# Design review: a nanobody against a Burkholderiales universal stress protein

Target, a universal stress protein from Burkholderiales: MKILMGVDGSEYTKRMLDFVAAHEDWLGSGNSWTVLHCVPAIPHRAAAFLGTDQVRAFYEADAEAVFKPIREFFKTHPAKPTFVYRIGPAGTHIAKIAERSKHDLIILGTHGHGAVGGLVMGSVTTRVVSLVRTPVLLVR

Starting nanobody, numbered sequentially along the chain: EVQLQASGGGLVQAGGSLRLSCAASRSISSFNYTGWYRQAPGKQRELVASIWRNGVKNYPDSVKGRFAISRDNAENTVYLQMNSLKPEDTAVYYCNTLSGSFRLFWGQGTQVTVSS

Co-folded model of the target and the binder:
């Protein structure tokens, strides 16, 4: 399967990796992985003041901070994932990549950073489910 | 509404060191960005160091390896350590921040003079 995993470095990202580790019988070898992180956009006026170099350095560092522990996980997993980051709304980017690259499965946490107690799903997860026909596996 | 106060400037001989402080009226842990800039007479204001909320730091080549930016969340202060100072580093130094809502605020300047 072509698997798209949406990550944000929260405790829900850790739970997703734990789930993958516990299910290597079908989430192990024979799958291709894309790990996607979406960085919130810096407002245009602030980005213009800062300039291209400072803005790019920030986005790259933010993405790498999320990816670093996931790279360590995949060192011991029978797969070599592609790591991709995008700027802007996570729900839209996850949906677009899943459809354009014809992923078979999307793996998401039910929530992300700043999860609110009492909600069934976070806003990104709700958005993705509303936009795609691709099967979505939600890890609690 | 963020107020910033830059301090620690003064006169120093070439090869010397100074530490500038940028004290904030609000918790700096909520700031997205803090930068140190300088302006010499007749020149445009230029970046000399910056630090983002995620810890990434930026320096232009002219000061790289000589200047170090850091922050102390408990003191609500961002520091600029300036080592191996050169006469070309003579300028008024300013700090700024992009708040949690990405609004830009500037502090007043502190003069740094490096004698040969």
């Amino acid at each position: 399967m072509k698997i798209l995993m949406g990550v944000d470095g929260s405790e829900y990202t850790k739970r997703m990796l734990d789930f993958v580790a516990a299910h290597e019988d079908w989430l192990g070898s024979g799958n291709s992985w894309t790990v996607l992180h979406c960085v919130p956009a810096i407002p245009h006026r602030a980005a213009a003041f800062l300039g291209t170099d400072q803005v790019r350095a920030f986005y790259e560092a933010d993405a790498e901070a999320v990816f670093k522990p996931i790279r360590e996980f995949f060192k011991t997993h029978p797969a070599k994932p592609t790591f991709v980051y995008r700027i802007g709304p996570a729900g839209t980017h996850i949906a677009k990549i899943a459809e354009r690259s014809k992923h078979d499965l999307i793996i998401l946490g039910t929530h992300g950073h700043g999860a609110v107690g009492g909600l069934v799903m976070g806003s990104v997860t709700t958005r993705v489910v509303s936009l795609v026909r691709t099967p979505v596996l939600l890890v609690r | 509404e963020v107020q910033l106060q830059a301090s620690g400037g003064g006169l120093v001989q070439a090869g010397g060191s100074l530490r500038l402080s940028c004290a904030a009226s609000r918790s700096i842990s909520s700031f997205n960005y803090t930068g140190w800039y300088r302006q010499a007479p007749g020149k445009q204001r230029e970046l000399v160091a910056s630090i983002w909320r995620n810890g990434v730091k930026n320096y232009p080549d002219s000061v790289k390896g000589r200047f170090a930016i850091s922050r102390d969340n408990a003191e609500n202060t961002v520091y600029l350590q300036m080592n191996s100072l050169k006469p070309e580093d003579t300028a008024v130094y300013y700090c700024n921040t992009l708040s949690g809502s990405f609004r830009l605020f500037w502090g007043q300047g502190t003069q740094v003079t490096v004698s040969s």

All structures and outcomes here were computed, and no affinity was measured.

## Trial 1: Y33F, S50A and W52Y

Checked in silico, Y33F, S50A and W52Y together looked like a severe downgrade and were dropped. The variant had no reliable pose. In the starting binder, Y33 (CDR1) and S50 (CDR2) hydrogen-bonded to target Q54, while W52 (CDR2) lay against target I42, L50 and F58. Removing both hydroxyls while shrinking that ring may have cost too much, but no single change could be blamed.

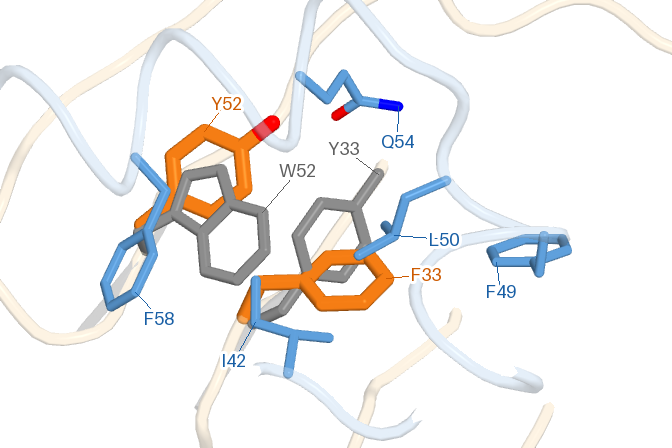
W52Y and Y33F are overlaid on the earlier pose near target I42, L50, Q54 and F58, with old side chains gray, new ones orange and target residues blue. Each close-up shows one of several predicted models, with close polar atoms joined by dashes; some don't hold up in repeat predictions, and the text doesn't count them.

## Trial 2: N54T

The N54T variant's predicted affinity was lower than the starting design's, so it was set aside. Binder N54, in CDR2, had rested against target F58, whereas threonine only grazed target A61. Binder F102 gained contact with target F58, but framework L47 lost target Q54. In this setting, threonine apparently found little to hold.

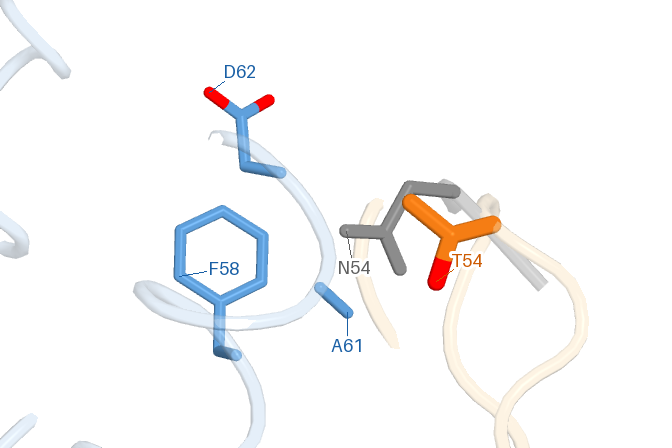
N54T is shown with target F58, A61 and D62.

## Trial 3: Y33F

When Y33F was applied alone, modelled binding weakened, and the starting sequence remained the working design. Phenylalanine still met target L50 but lost target Q54, hydrogen bond included. The hydroxyl probably helped an aromatic ring earn its place here.

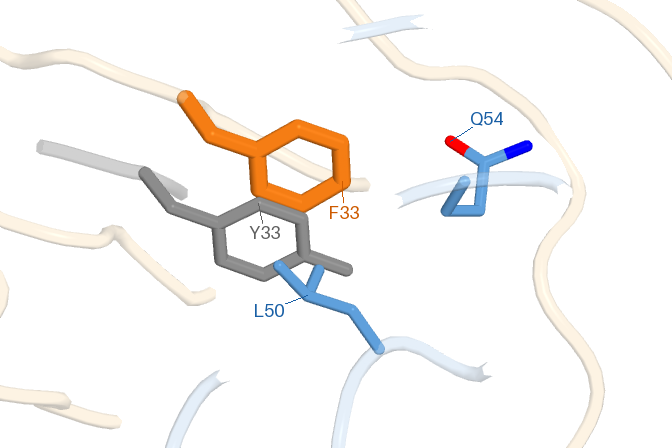
Y33F is shown with target L50 and Q54.

## Trial 4: Y33I, W52F and L98F

Provided Y33I, W52F and L98F were all present, the binder's predicted hold tightened, and this became the working design. Binder I33 kept target L50 and traded Q54 for F58. Binder F52 left target I42 and L50 to lie along A57, F58 and A61. In CDR3, F98 added target F49 to the leucine's contacts with A46 and L50.

Binder N32 and F102 also reached target F58, and binder N54 hydrogen-bonded to the backbone of target A61. Better nonpolar packing may have outweighed the lost bond to Q54, though the credit belonged to the set.

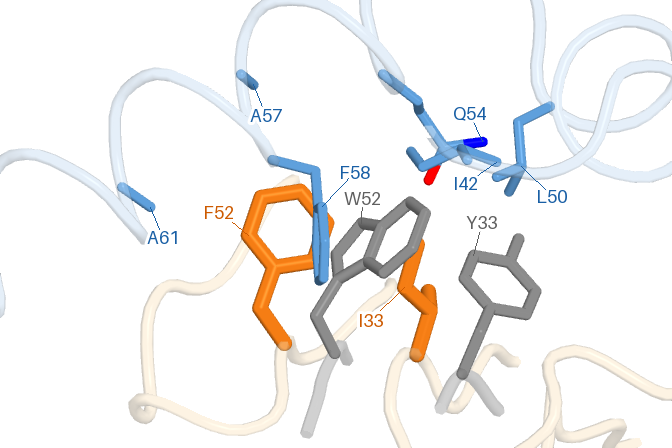
W52F and Y33I are shown with target I42, L50, Q54, A57, F58 and A61.

## Trial 5: N54T

With N54T on this new background, predicted binding improved, and the change was kept. Threonine gave up the backbone hydrogen bond but lay against both target A61 and D62. The same change had hurt in trial 2, so the repacked neighbors probably placed its short, branched side chain better against the helix.

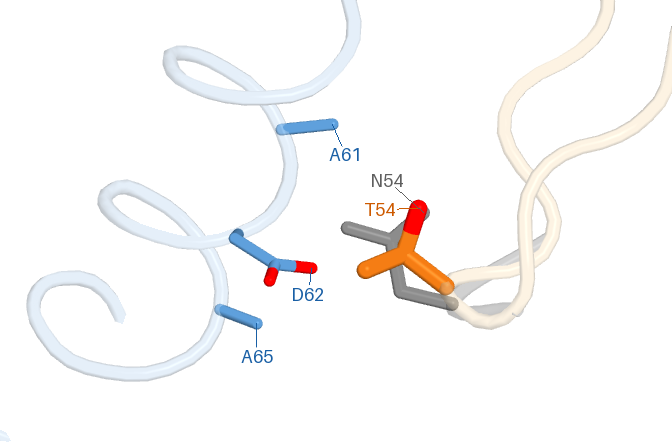
N54T is shown with target A61, D62 and A65.

## Trial 6: N58F

Checked in silico, N58F looked like an upgrade and joined the working design. The binder's CDR2 asparagine had only brushed target A57, whereas phenylalanine spread across target D53, Q54 and A57. Covering more of this helix likely outweighed the loss of contact between binder N32 and target F58.

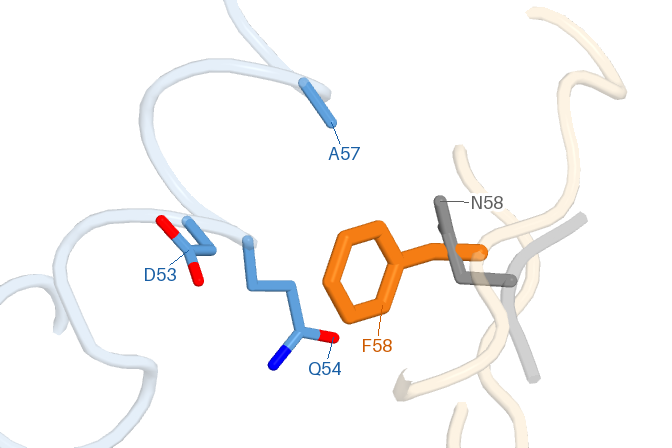
N58F is shown with target D53, Q54 and A57.

## Trial 7: F98W

The F98W variant's predicted affinity was about the same as the working design's, and F98 stayed. Tryptophan kept target A46 and F49 but lost L50. The site seemed to have room for a larger ring without rewarding it.

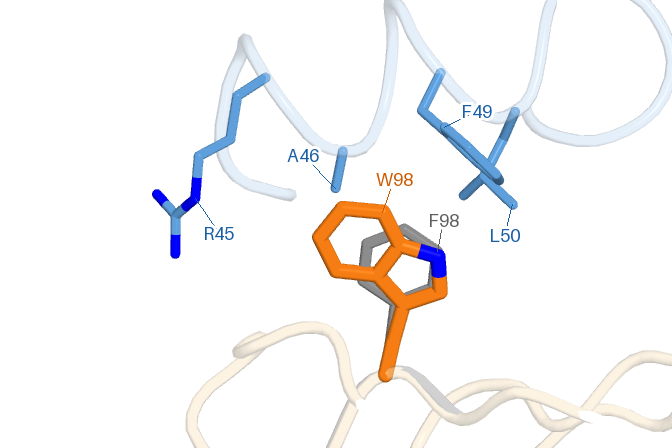
F98W is shown with target R45, A46, F49 and L50.

## Trial 8: I33F

When I33F was applied, modelled binding weakened sharply, and the change was rejected. Both side chains touched target L50 and F58, so the contacts did not explain the drop. A rigid, flat ring may have fitted this space poorly.

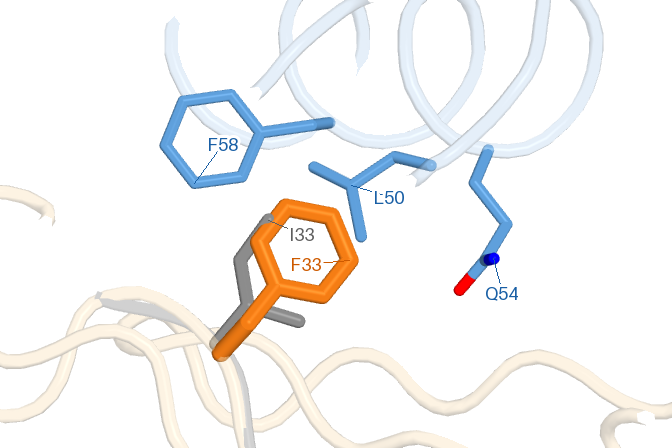
I33F is shown with target L50, Q54 and F58.

## Trial 9: I33V

Once I33V was present, the predicted hold loosened greatly, so I33 stayed. Valine also reached target L50 and F58, again leaving no explanation in the contacts. With both a larger and a smaller hydrophobic residue faring badly, the position appeared to need isoleucine's particular size and shape.

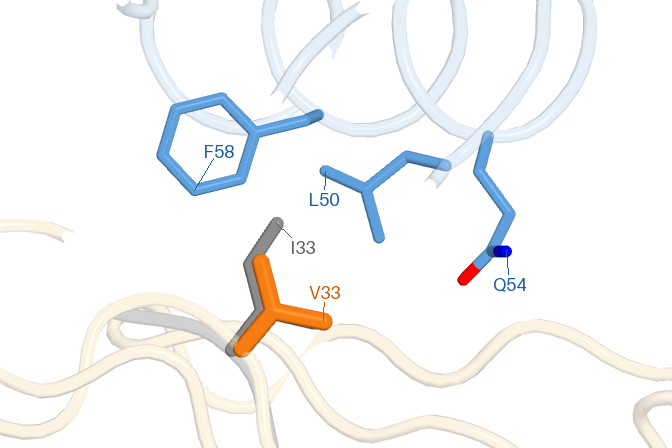
I33V is shown with target L50, Q54 and F58.

## Trial 10: F98H

With F98H, predicted binding held roughly steady, and the change was not adopted. Histidine preserved the contacts with target A46, F49 and L50, while binder N32 regained target F58. A smaller, more polar ring could apparently cover this patch too.

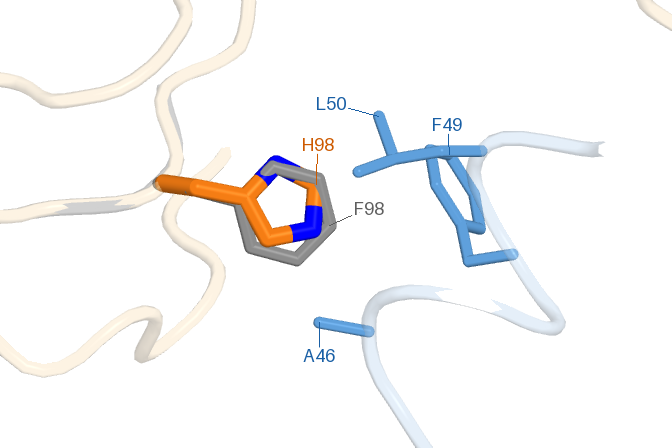
F98H is shown with target A46, F49 and L50.

## Trial 11: N32K, F52Y and F98Y

Checked in silico, N32K, F52Y and F98Y together looked like a major downgrade and were discarded. No dependable pose emerged. Beforehand, binder N32 had skimmed target F58, F52 had covered target Q54, A57 and F58, and F98 had covered target A46, F49 and L50. A new charge and added hydroxyls may have suited this largely nonpolar surface poorly, but their effects could not be separated.

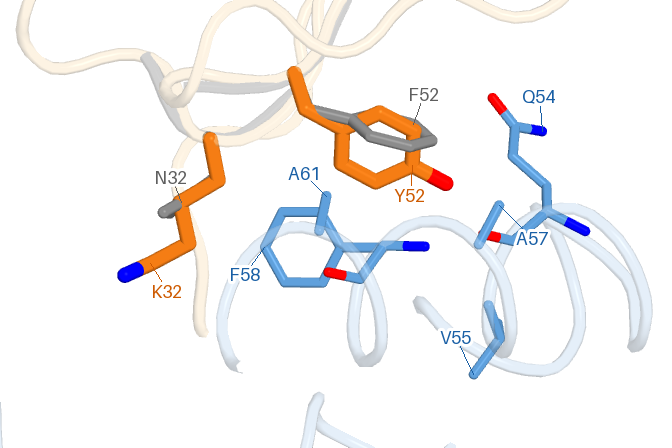
F52Y and N32K are overlaid on the earlier pose near target Q54, V55, A57, F58 and A61.

## Trial 12: F98Y

With F98Y alone, predicted affinity was lower than the working design's, which stood. Tyrosine kept target A46 and L50 but left F49 for I42 and P43. Binder N32 gained target F58 and F52 gained target A61, yet I33 lost target L50 and T54 lost target A61 and D62. Since tryptophan and histidine were tolerated, the hydroxyl's placement seemed a likelier cause than bulk or polarity alone.

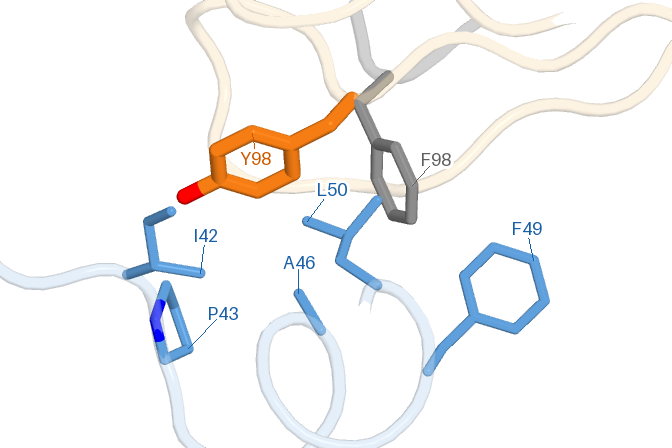
F98Y is shown with target I42, P43, A46, F49 and L50.

## Trial 13: F58Y

When F58Y was applied to the binder, modelled binding was essentially unchanged, and phenylalanine was retained. Either ring lay across target D53, Q54 and A57, suggesting that the ring mattered and the hydroxyl added little.

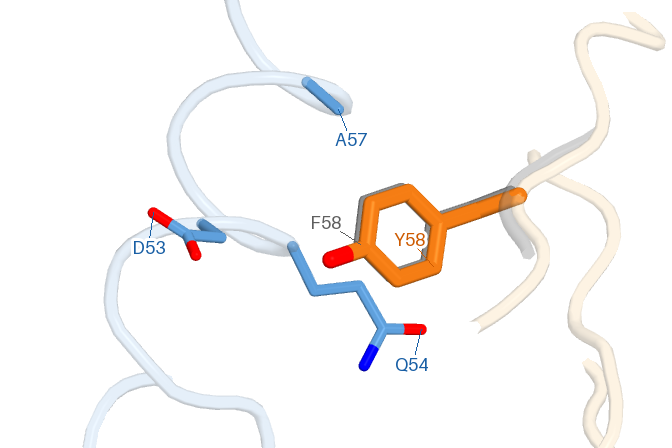
Binder F58Y is shown with target D53, Q54 and A57.

## Trial 14: F52W

With F52W present, the predicted hold loosened drastically, so the reversion was dropped. Tryptophan kept target Q54 and F58 and returned to I42 and L50, abandoning A57. Binder I33 lost target F58, and T54 lost target A61 and D62. The larger ring probably displaced neighbors that had fitted around phenylalanine.

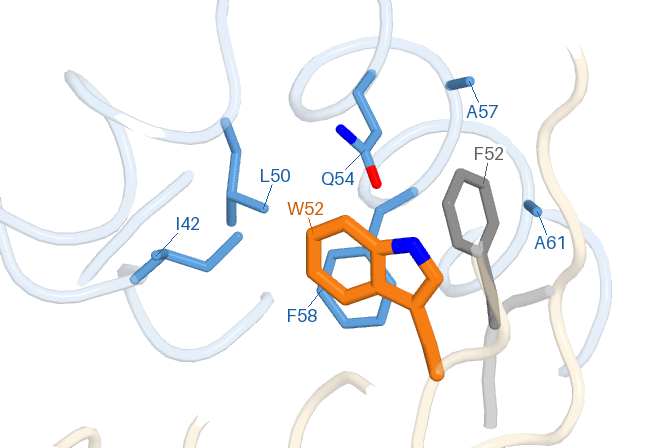
F52W is shown with target I42, L50, Q54, A57, F58 and A61.

## Trial 15: F102D

With F102D, predicted binding weakened greatly, and F102 stayed. This CDR3 ring had touched target I42, P43 and F58. Aspartate instead met target P43 and R45 and hydrogen-bonded to the backbone of R45 and A46.

The pose shifted, bringing binder N32 to target P43, V56 to target D62 and F98 to target R45. However, binder I33 lost target L50 and F58, and S50 lost its bond to target Q54. The new polar contacts apparently could not replace a hydrophobic anchor.

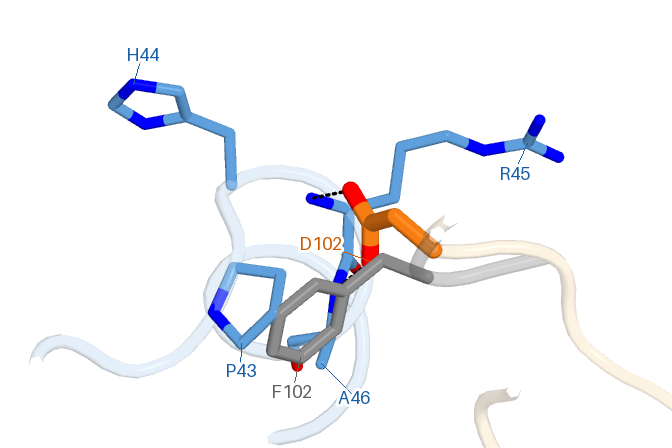
F102D is shown with target P43, H44, R45 and A46, with the old binder overlaid on the new pose.

## Trial 16: I33Y, T54I and F98L

Checked in silico, I33Y, T54I and F98L together looked like a steep downgrade and were not kept. Binder Y33 held target L50 and restored the hydrogen bond to Q54, but lost target F58. Binder I54 added target F58 to A61 and D62, while L98 kept target A46 and L50 but lost F49.

Binder F52 also lost target A57, and R53 lost both target F58 and its salt bridge with target D62. The restored bond did not appear to offset this disruption, which could not be assigned to one change.

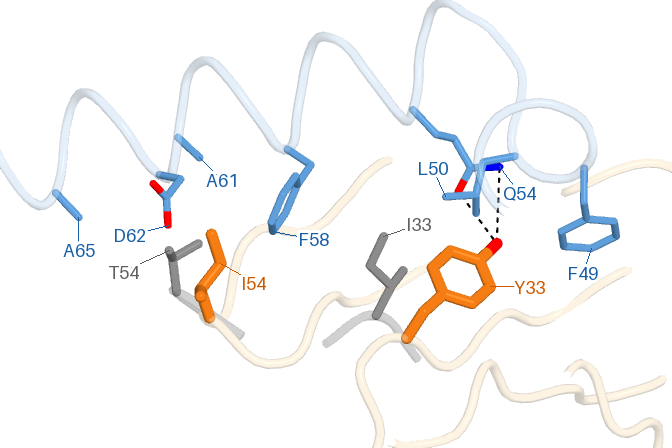
I33Y and T54I are shown with target L50, Q54, F58, A61 and D62.

## Trial 17: S30T, F102W and L104E

The variant with S30T, F102W and L104E had about the same predicted affinity as the working design and was not adopted. Binder position 30, in CDR1, made no stable contact either way. Binder W102 added target A46 to I42, P43 and F58, while E104 in CDR3 only grazed target F49, which leucine had rested against. A gain may have offset a loss, or each change may have been neutral.

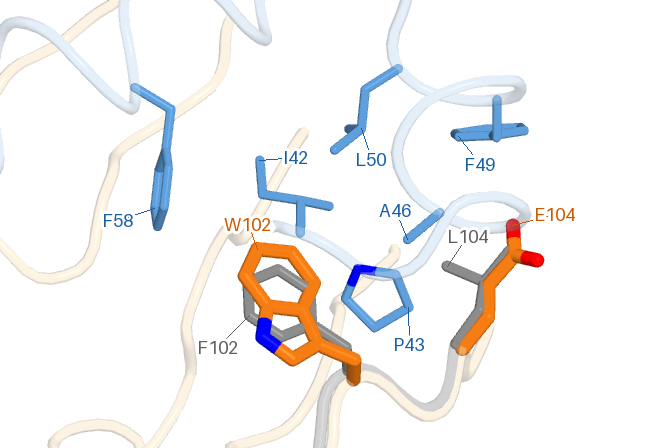
F102W and L104E are shown with target I42, P43, A46, F49 and F58.

## The final design

The best design came from trial 6 and carried Y33I, W52F, N54T, N58F and L98F. It was predicted to bind far better than the start, with a confidently modelled interface.

Final sequence: EVQLQASGGGLVQAGGSLRLSCAASRSISSFNITGWYRQAPGKQRELVASIFRTGVKFYPDSVKGRFAISRDNAENTVYLQMNSLKPEDTAVYYCNTFSGSFRLFWGQGTQVTVSS

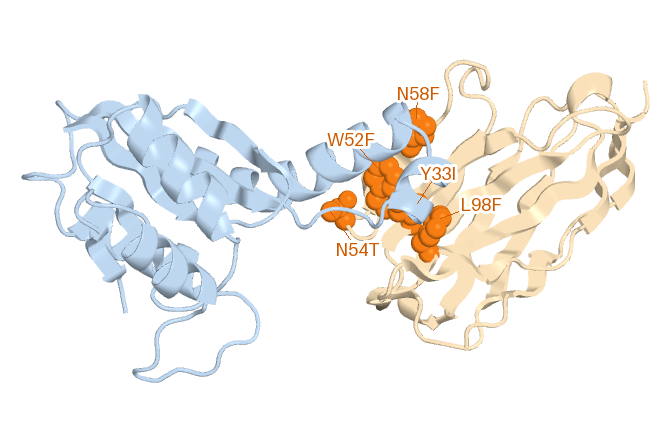
The whole final complex shows the target in pale blue and the binder in pale orange, with side chains that differ from the start as orange spheres.

## What this target wants

The predictions favored closely fitted nonpolar packing around target F49, L50 and F58. The most sensitive binder positions wanted isoleucine at 33, phenylalanine at 52 and a hydrophobic ring at 102, against target I42, P43 and F58. Position 98 accepted phenylalanine, histidine or tryptophan over target A46 and F49, and position 58 accepted phenylalanine or tyrosine over target D53, Q54 and A57. Threonine at 54 helped only after the changes at 33, 52 and 98.

The favored model also kept binder S50 hydrogen-bonded to target Q54, R53 paired with target D62, V56 against target A61, and Y37, L104 and W106 around target F49, though none was tested alone. On this background, the predictions argued against valine or phenylalanine at 33, tryptophan at 52, tyrosine at 98 and aspartate at 102, and against accepting new hydrogen bonds at the expense of the central packing.